Q: The target is a metal-binding protein from Pseudomonadota.

Target sequence: MTHLVASRRRLLAAALLAPLSAPLMAQSAPVLEVWKTPSCGCCGVWAERMRQAGFSLRLHDVPDTAPVRARAGLAPRYASCHTALIGAYAIEGHVPAEDIQRLLRERPQAVGLAVPGMPIGSPGMDDPAYGGRRDAYAVLLVQADGGASVWRSIAGA

Starting binder: GHSRHDRRRLRYLKRLFRRKLRRYVRRNPDATEGEAHEFMNREMDEELEGYGDTPLSRRAQFSVNEEIQRVLQ

Predicted starting complex, target first:
């Protein structure tokens, strides 16, 4: 009996059993990967709001978010100032943390969520210098066919 | 708040970005709000390179956002 044969068989069996037993770590929350241009201030404020809501974030400065948006499956009509990925989903723009949390609970078959543009009063567009103004906007659920439905309507103030 | 220098620079940036946006919309009359944002994000980053996240850059972004909404409504 050679060390090589016994080692391979025991290692393979142990490896298969060990990973299956370990997933009870509640599958660590996925990281919110964010791409933005270096000078985007509202993107940084949005990211801080996501951290305060409990997300782990990784920020990536890029000269143009359009290639990231395209790879994520989001058409230009949904564009905002930053594009993010979390798990299997894309998150475009100033999406409230509660909408992302709901997305991860419900796990619909979709590309992800989008808030096109930079609606005043959305997370990261709510600097006190704006006087507390909040415009009405919608969080969109974007489908693989390029269409979208309303995920949540946010009333103006 | 802002110094006299910062106010002048902000006015300049507002005029510059309004001009760039108007030209873009003339060339792309069917552009959506998202497409206009995508274009203007690139133009703003190019012009604001080296400033990073500052009160000036945030005010410029706010102004561009408002102009897009006005022009594309």

A: All structures and binding effects here are computed, and none has been tested by experiment.

Q: What does R42->M/F62->V/N65->D do to the binder?

A: Computed binding goes down sharply, so the start remains the running best. Originally, R42 forms a salt bridge with target D64, F62 rests against target I120 and Y130, and N65 hydrogen-bonds to the target's M118 backbone. The mutant cannot be placed reliably, so its contacts are unknown.

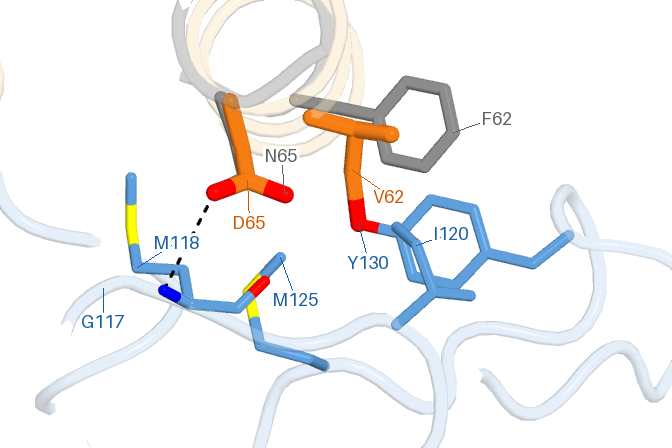
N65->D and F62->V near target M118, I120 and Y130, with old side chains gray, new ones orange and target residues blue. Only one of the repeated predictions is pictured each time, with dashes for its possible hydrogen bonds; the text follows the consensus of the predictions, so the two can differ.

Q: What about Q61->E/Q69->K?

A: This is predicted to strengthen binding and becomes the running best. E61 keeps the contact with target C40 and adds hydrogen bonds to the backbone of G41 and C42, whose amides plausibly suit a carboxylate. Q69 only grazes target D135, whereas K69 forms a salt bridge with it, despite the target's positive R133 nearby. Either mutation could be responsible.

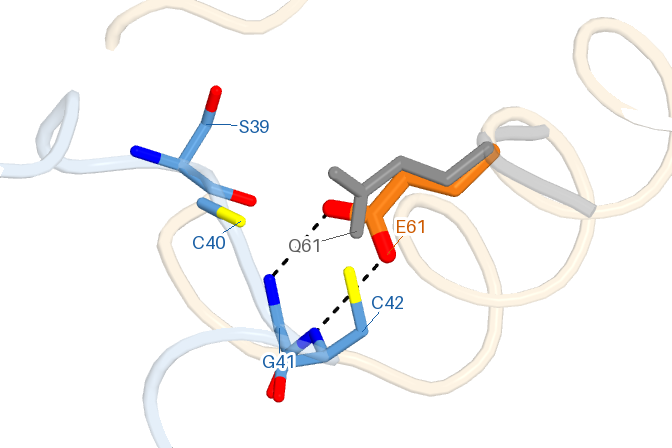
Q61->E beside target C40, G41 and C42.

Q: And E35->K/E38->R/R42->K, in the binder's second helix?

A: Computed binding goes down steeply, with no dependable placement. In the running best, E35 meets target P76 through packing and a backbone hydrogen bond, while E38 and R42 pair with target R69 and D64. Putting a positive side chain opposite R69 may cause repulsion.

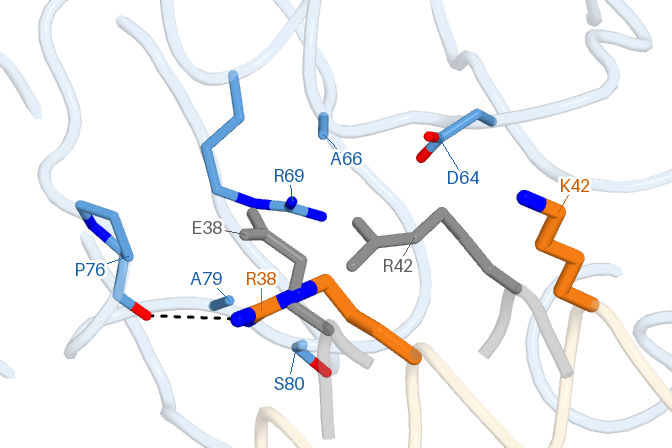
E38->R and R42->K near target D64, A66 and R69.

Q: How does G52->A/F62->W fare?

A: It is predicted to weaken binding. The binder's loop loses its faint touch on target P38 and S39, and W62 keeps target Y130 but loses I120. The larger ring may fit less well between them.

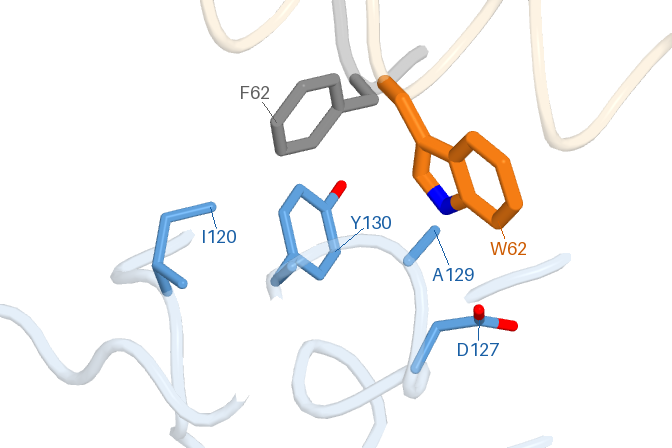
F62->W near target I120 and Y130.

Q: What happens with T32->I/R42->K?

A: Computed binding goes down a long way. I32 still lies against target R77, and K42 retains the salt bridge to target D64. Binder E38 now sits near that like-charged D64, and E61 loses target C40, but the contacts do not explain so large a drop.

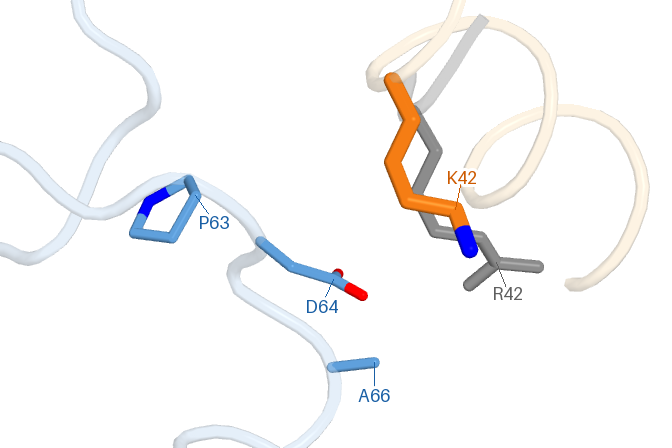
R42->K beside target P63, D64 and A66.

Q: And R42->M/D45->G/R58->N?

A: These are predicted to weaken binding greatly, leaving the binder's position uncertain. Methionine cannot pair with target D64, and glycine removes the side chain that touches target T37 and hydrogen-bonds to S39. Glycine may also loosen the helix. R58 makes only light target contacts beforehand.

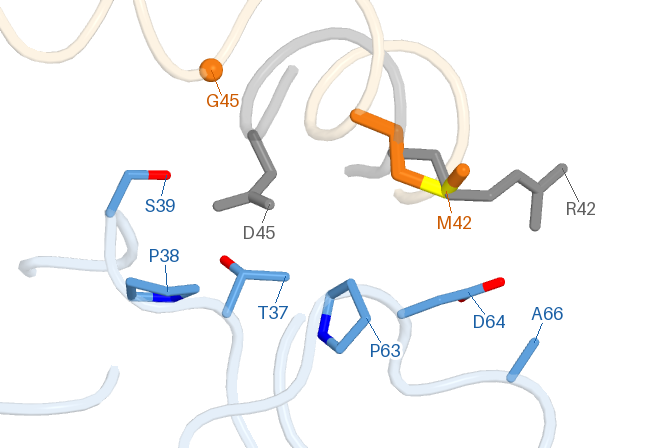
R42->M and D45->G near target T37, S39 and D64.

Q: What does E35->F/E38->D/D45->M give?

A: Computed binding goes down heavily, and no trustworthy complex emerges. The mutations put a ring at the contact with target P76, shorten the acid paired with target R69, and remove the carboxylate bonded to target S39. Their effects cannot be separated.

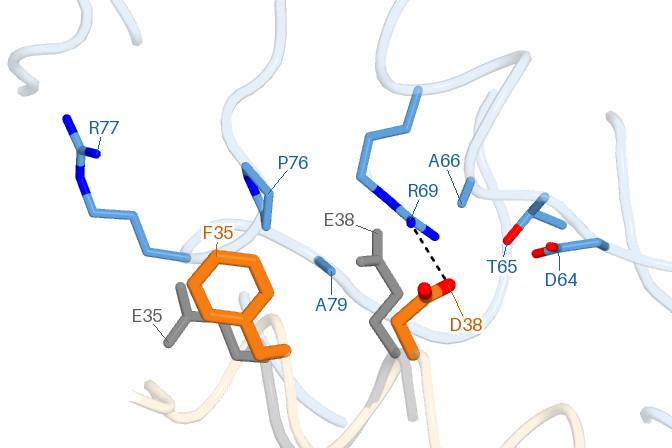
E38->D and E35->F near target R69, P76 and R77.

Q: How about N41->W/E61->W/N65->V?

A: The combination is predicted to weaken binding severely. The original side chains hydrogen-bond to the target's backbone: N41 at S80, E61 at G41 and C42, and N65 at M118. Bulky or nonpolar replacements probably suit these spots poorly, though the modelled placement is too uncertain to show it.

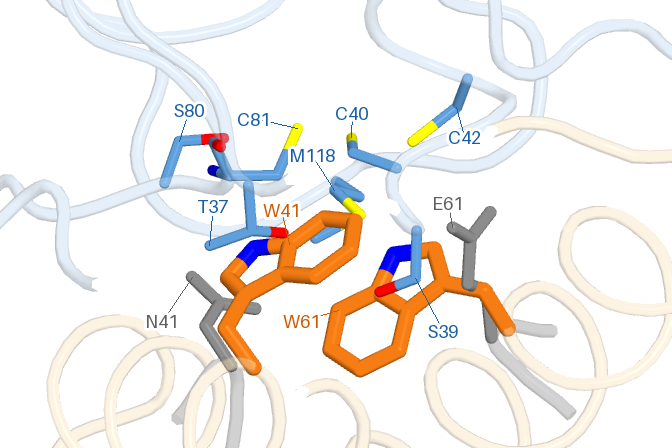
N41->W and E61->W near target C40, C42, S80 and C81.

Q: And E38->D/R59->Y?

A: Computed binding goes down. D38 keeps the salt bridge with target R69, but loses A66 and lies near the negative D64. Y59 gains a contact with target A129, where R59 has no lasting one. Glutamate's extra length may matter at position 38.

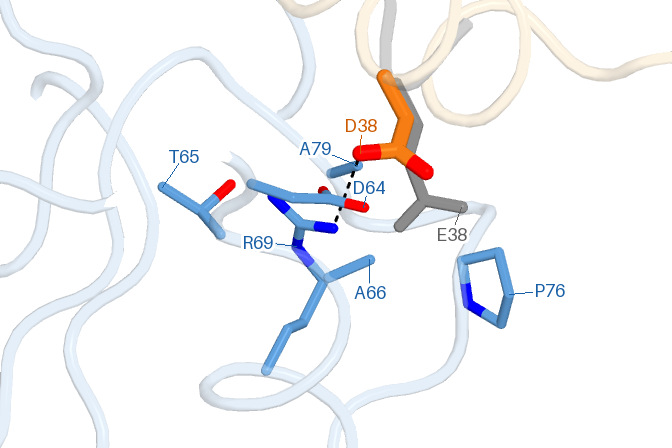
E38->D among target D64, A66 and R69.

Q: What comes of F62->R/N65->S/R70->E, in the third helix?

A: Computed binding goes up substantially, making this the running best. R62 preserves the contacts with target I120 and Y130 and adds a hydrogen bond to the Y130 backbone, despite lying near the positive R133. The smaller S65 keeps both the packing and the backbone hydrogen bond with target M118. Position 70 stays off the interface. Binder H37 also gains target S80 and C81, so the credit is hard to assign.

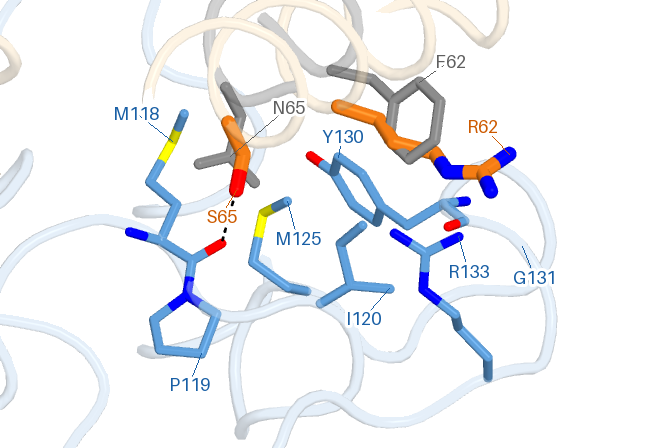
F62->R and N65->S near target M118, I120, Y130 and R133.

Q: What about H37->Q/D45->A/S63->A?

A: This is predicted to strengthen binding and takes over as the running best. Q37 gives up histidine's hydrogen bond to the target's C81 backbone, but adds A79 to its contacts with S80, G117 and M118. A45 still touches target T37 without bonding to S39, so those bonds appear dispensable. Position 63 has no lasting target contact. The alanines may help by favoring helix formation.

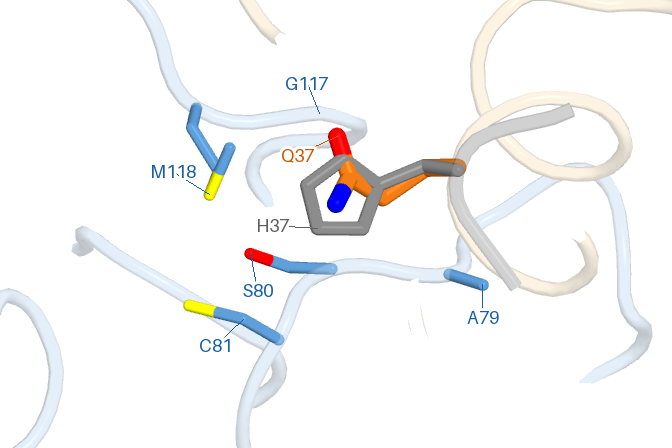
H37->Q among target A79, S80, G117 and M118.

Q: And S57->I/R62->F?

A: Computed binding is about the same, so the running best stands. There, R62 now touches target Y130 without reaching I120. F62 contacts both and removes the like charge near R133, while I57 merely brushes target S39 and G41. Lost contacts elsewhere, including binder Q37 with target A79, may offset this.

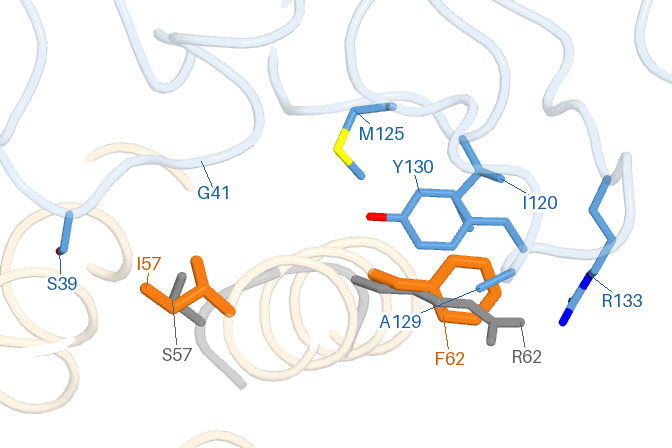
R62->F and S57->I near target S39, G41, I120 and Y130.

Q: What does D6->S/Y24->F do?

A: It leaves computed binding essentially unchanged and is not kept. Both positions lie in the binder's first helix, with no sustained target contact before or after.

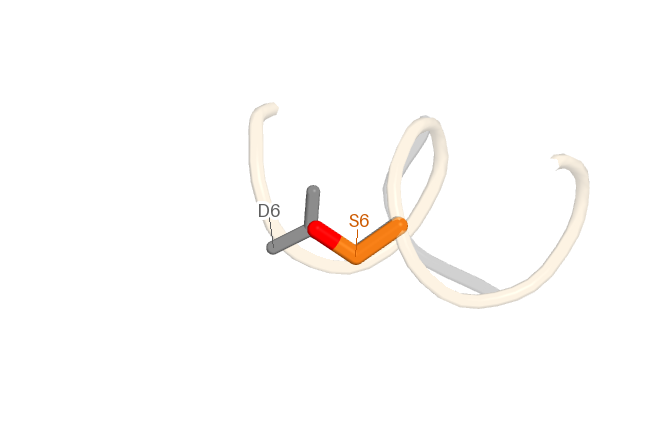
D6->S, with no target residue close enough to draw.

Q: How does Q37->S/E61->L turn out?

A: It is predicted to weaken binding markedly. S37 only skims target A79 and G117, where glutamine makes broad contact. L61 touches target C40, C42 and M118, but loses the hydrogen bonds to the G41 and C42 backbone and to Y130. Binder R58 also loses its salt bridge with target D127. Nonpolar contact seems a poor substitute here, though either mutation may contribute.

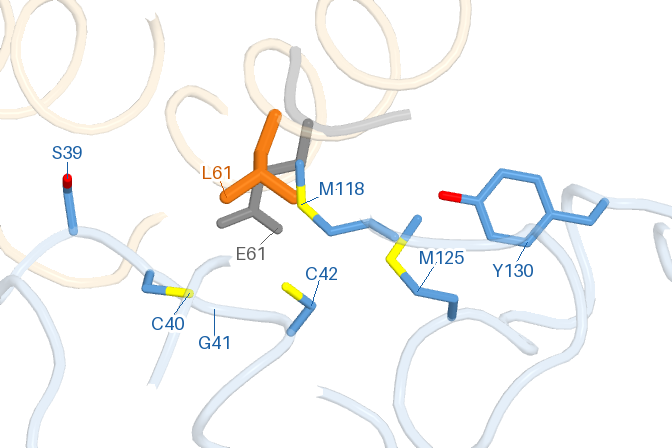
E61->L near target C40, G41, C42 and Y130.

Q: And P55->K/R59->H/R62->F?

A: Computed binding holds roughly level, and the mutant is set aside. Position 55 stays clear of the target, H59 loses a faint touch on target A129, and F62 regains target I120. Meanwhile, binder R58 and E61 lose their interactions with target Y130, a possible trade-off.

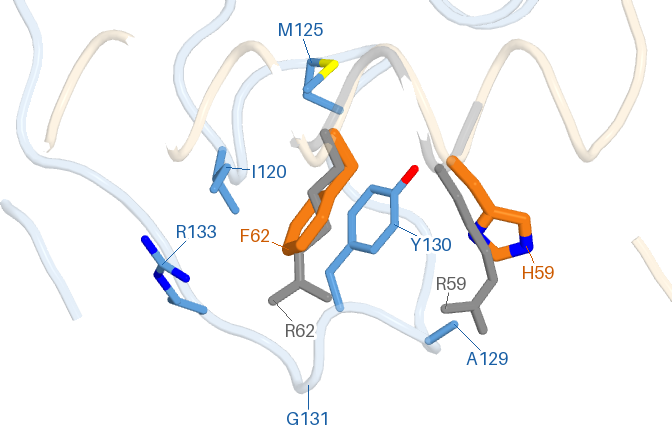
R62->F and R59->H near target I120, A129 and Y130.

Q: What about T54->P/R62->F/E67->L?

A: No real change in binding is predicted, so these are not carried forward. Positions 54 and 67 remain off the interface. F62 again meets target I120 and Y130, while binder R58 loses target A129 and Y130. Phenylalanine's repeated parity suggests that arginine alone does not explain the earlier large gain.

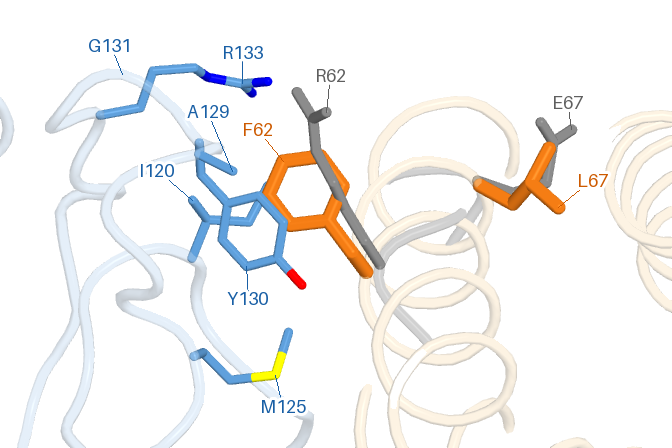
R62->F and E67->L near target I120, Y130 and R133.

Q: Which design comes out best overall?

A: The one carrying H37->Q/D45->A/Q61->E/F62->R/S63->A/N65->S/Q69->K/R70->E. It is predicted to bind far more strongly than the start, with a confidently modelled interface.

Its sequence is: GHSRHDRRRLRYLKRLFRRKLRRYVRRNPDATEGEAQEFMNREMAEELEGYGDTPLSRRAERAVSEEIKEVLQ

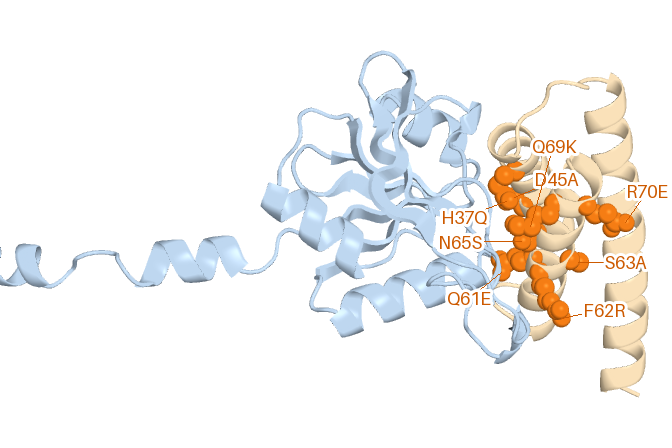
The whole final complex, with the target pale blue, the binder pale orange and side chains that differ from the start as orange spheres.

Q: What does this target want from a binder?

A: The predictions favor polar side chains that meet its exposed backbone: glutamate at 61 for target G41 and C42, asparagine at 41 for target S80, and serine at 65 for target M118. They also favor complementary charges, pairing binder E38, R42, R58, E66 and K69 with target R69, D64, D127, R133 and D135, respectively.

Glutamine at 37 spreads across the target's A79, S80, G117 and M118, alanine suffices at 45, and either arginine or phenylalanine at 62 serves against target Y130.

The predictions argue against hydrophobic residues at 61, tryptophan at 41 or 62, serine at 37, and replacing E38 or R42, even with the same charge. Because mutations always come in groups here, each single-position preference is an inference.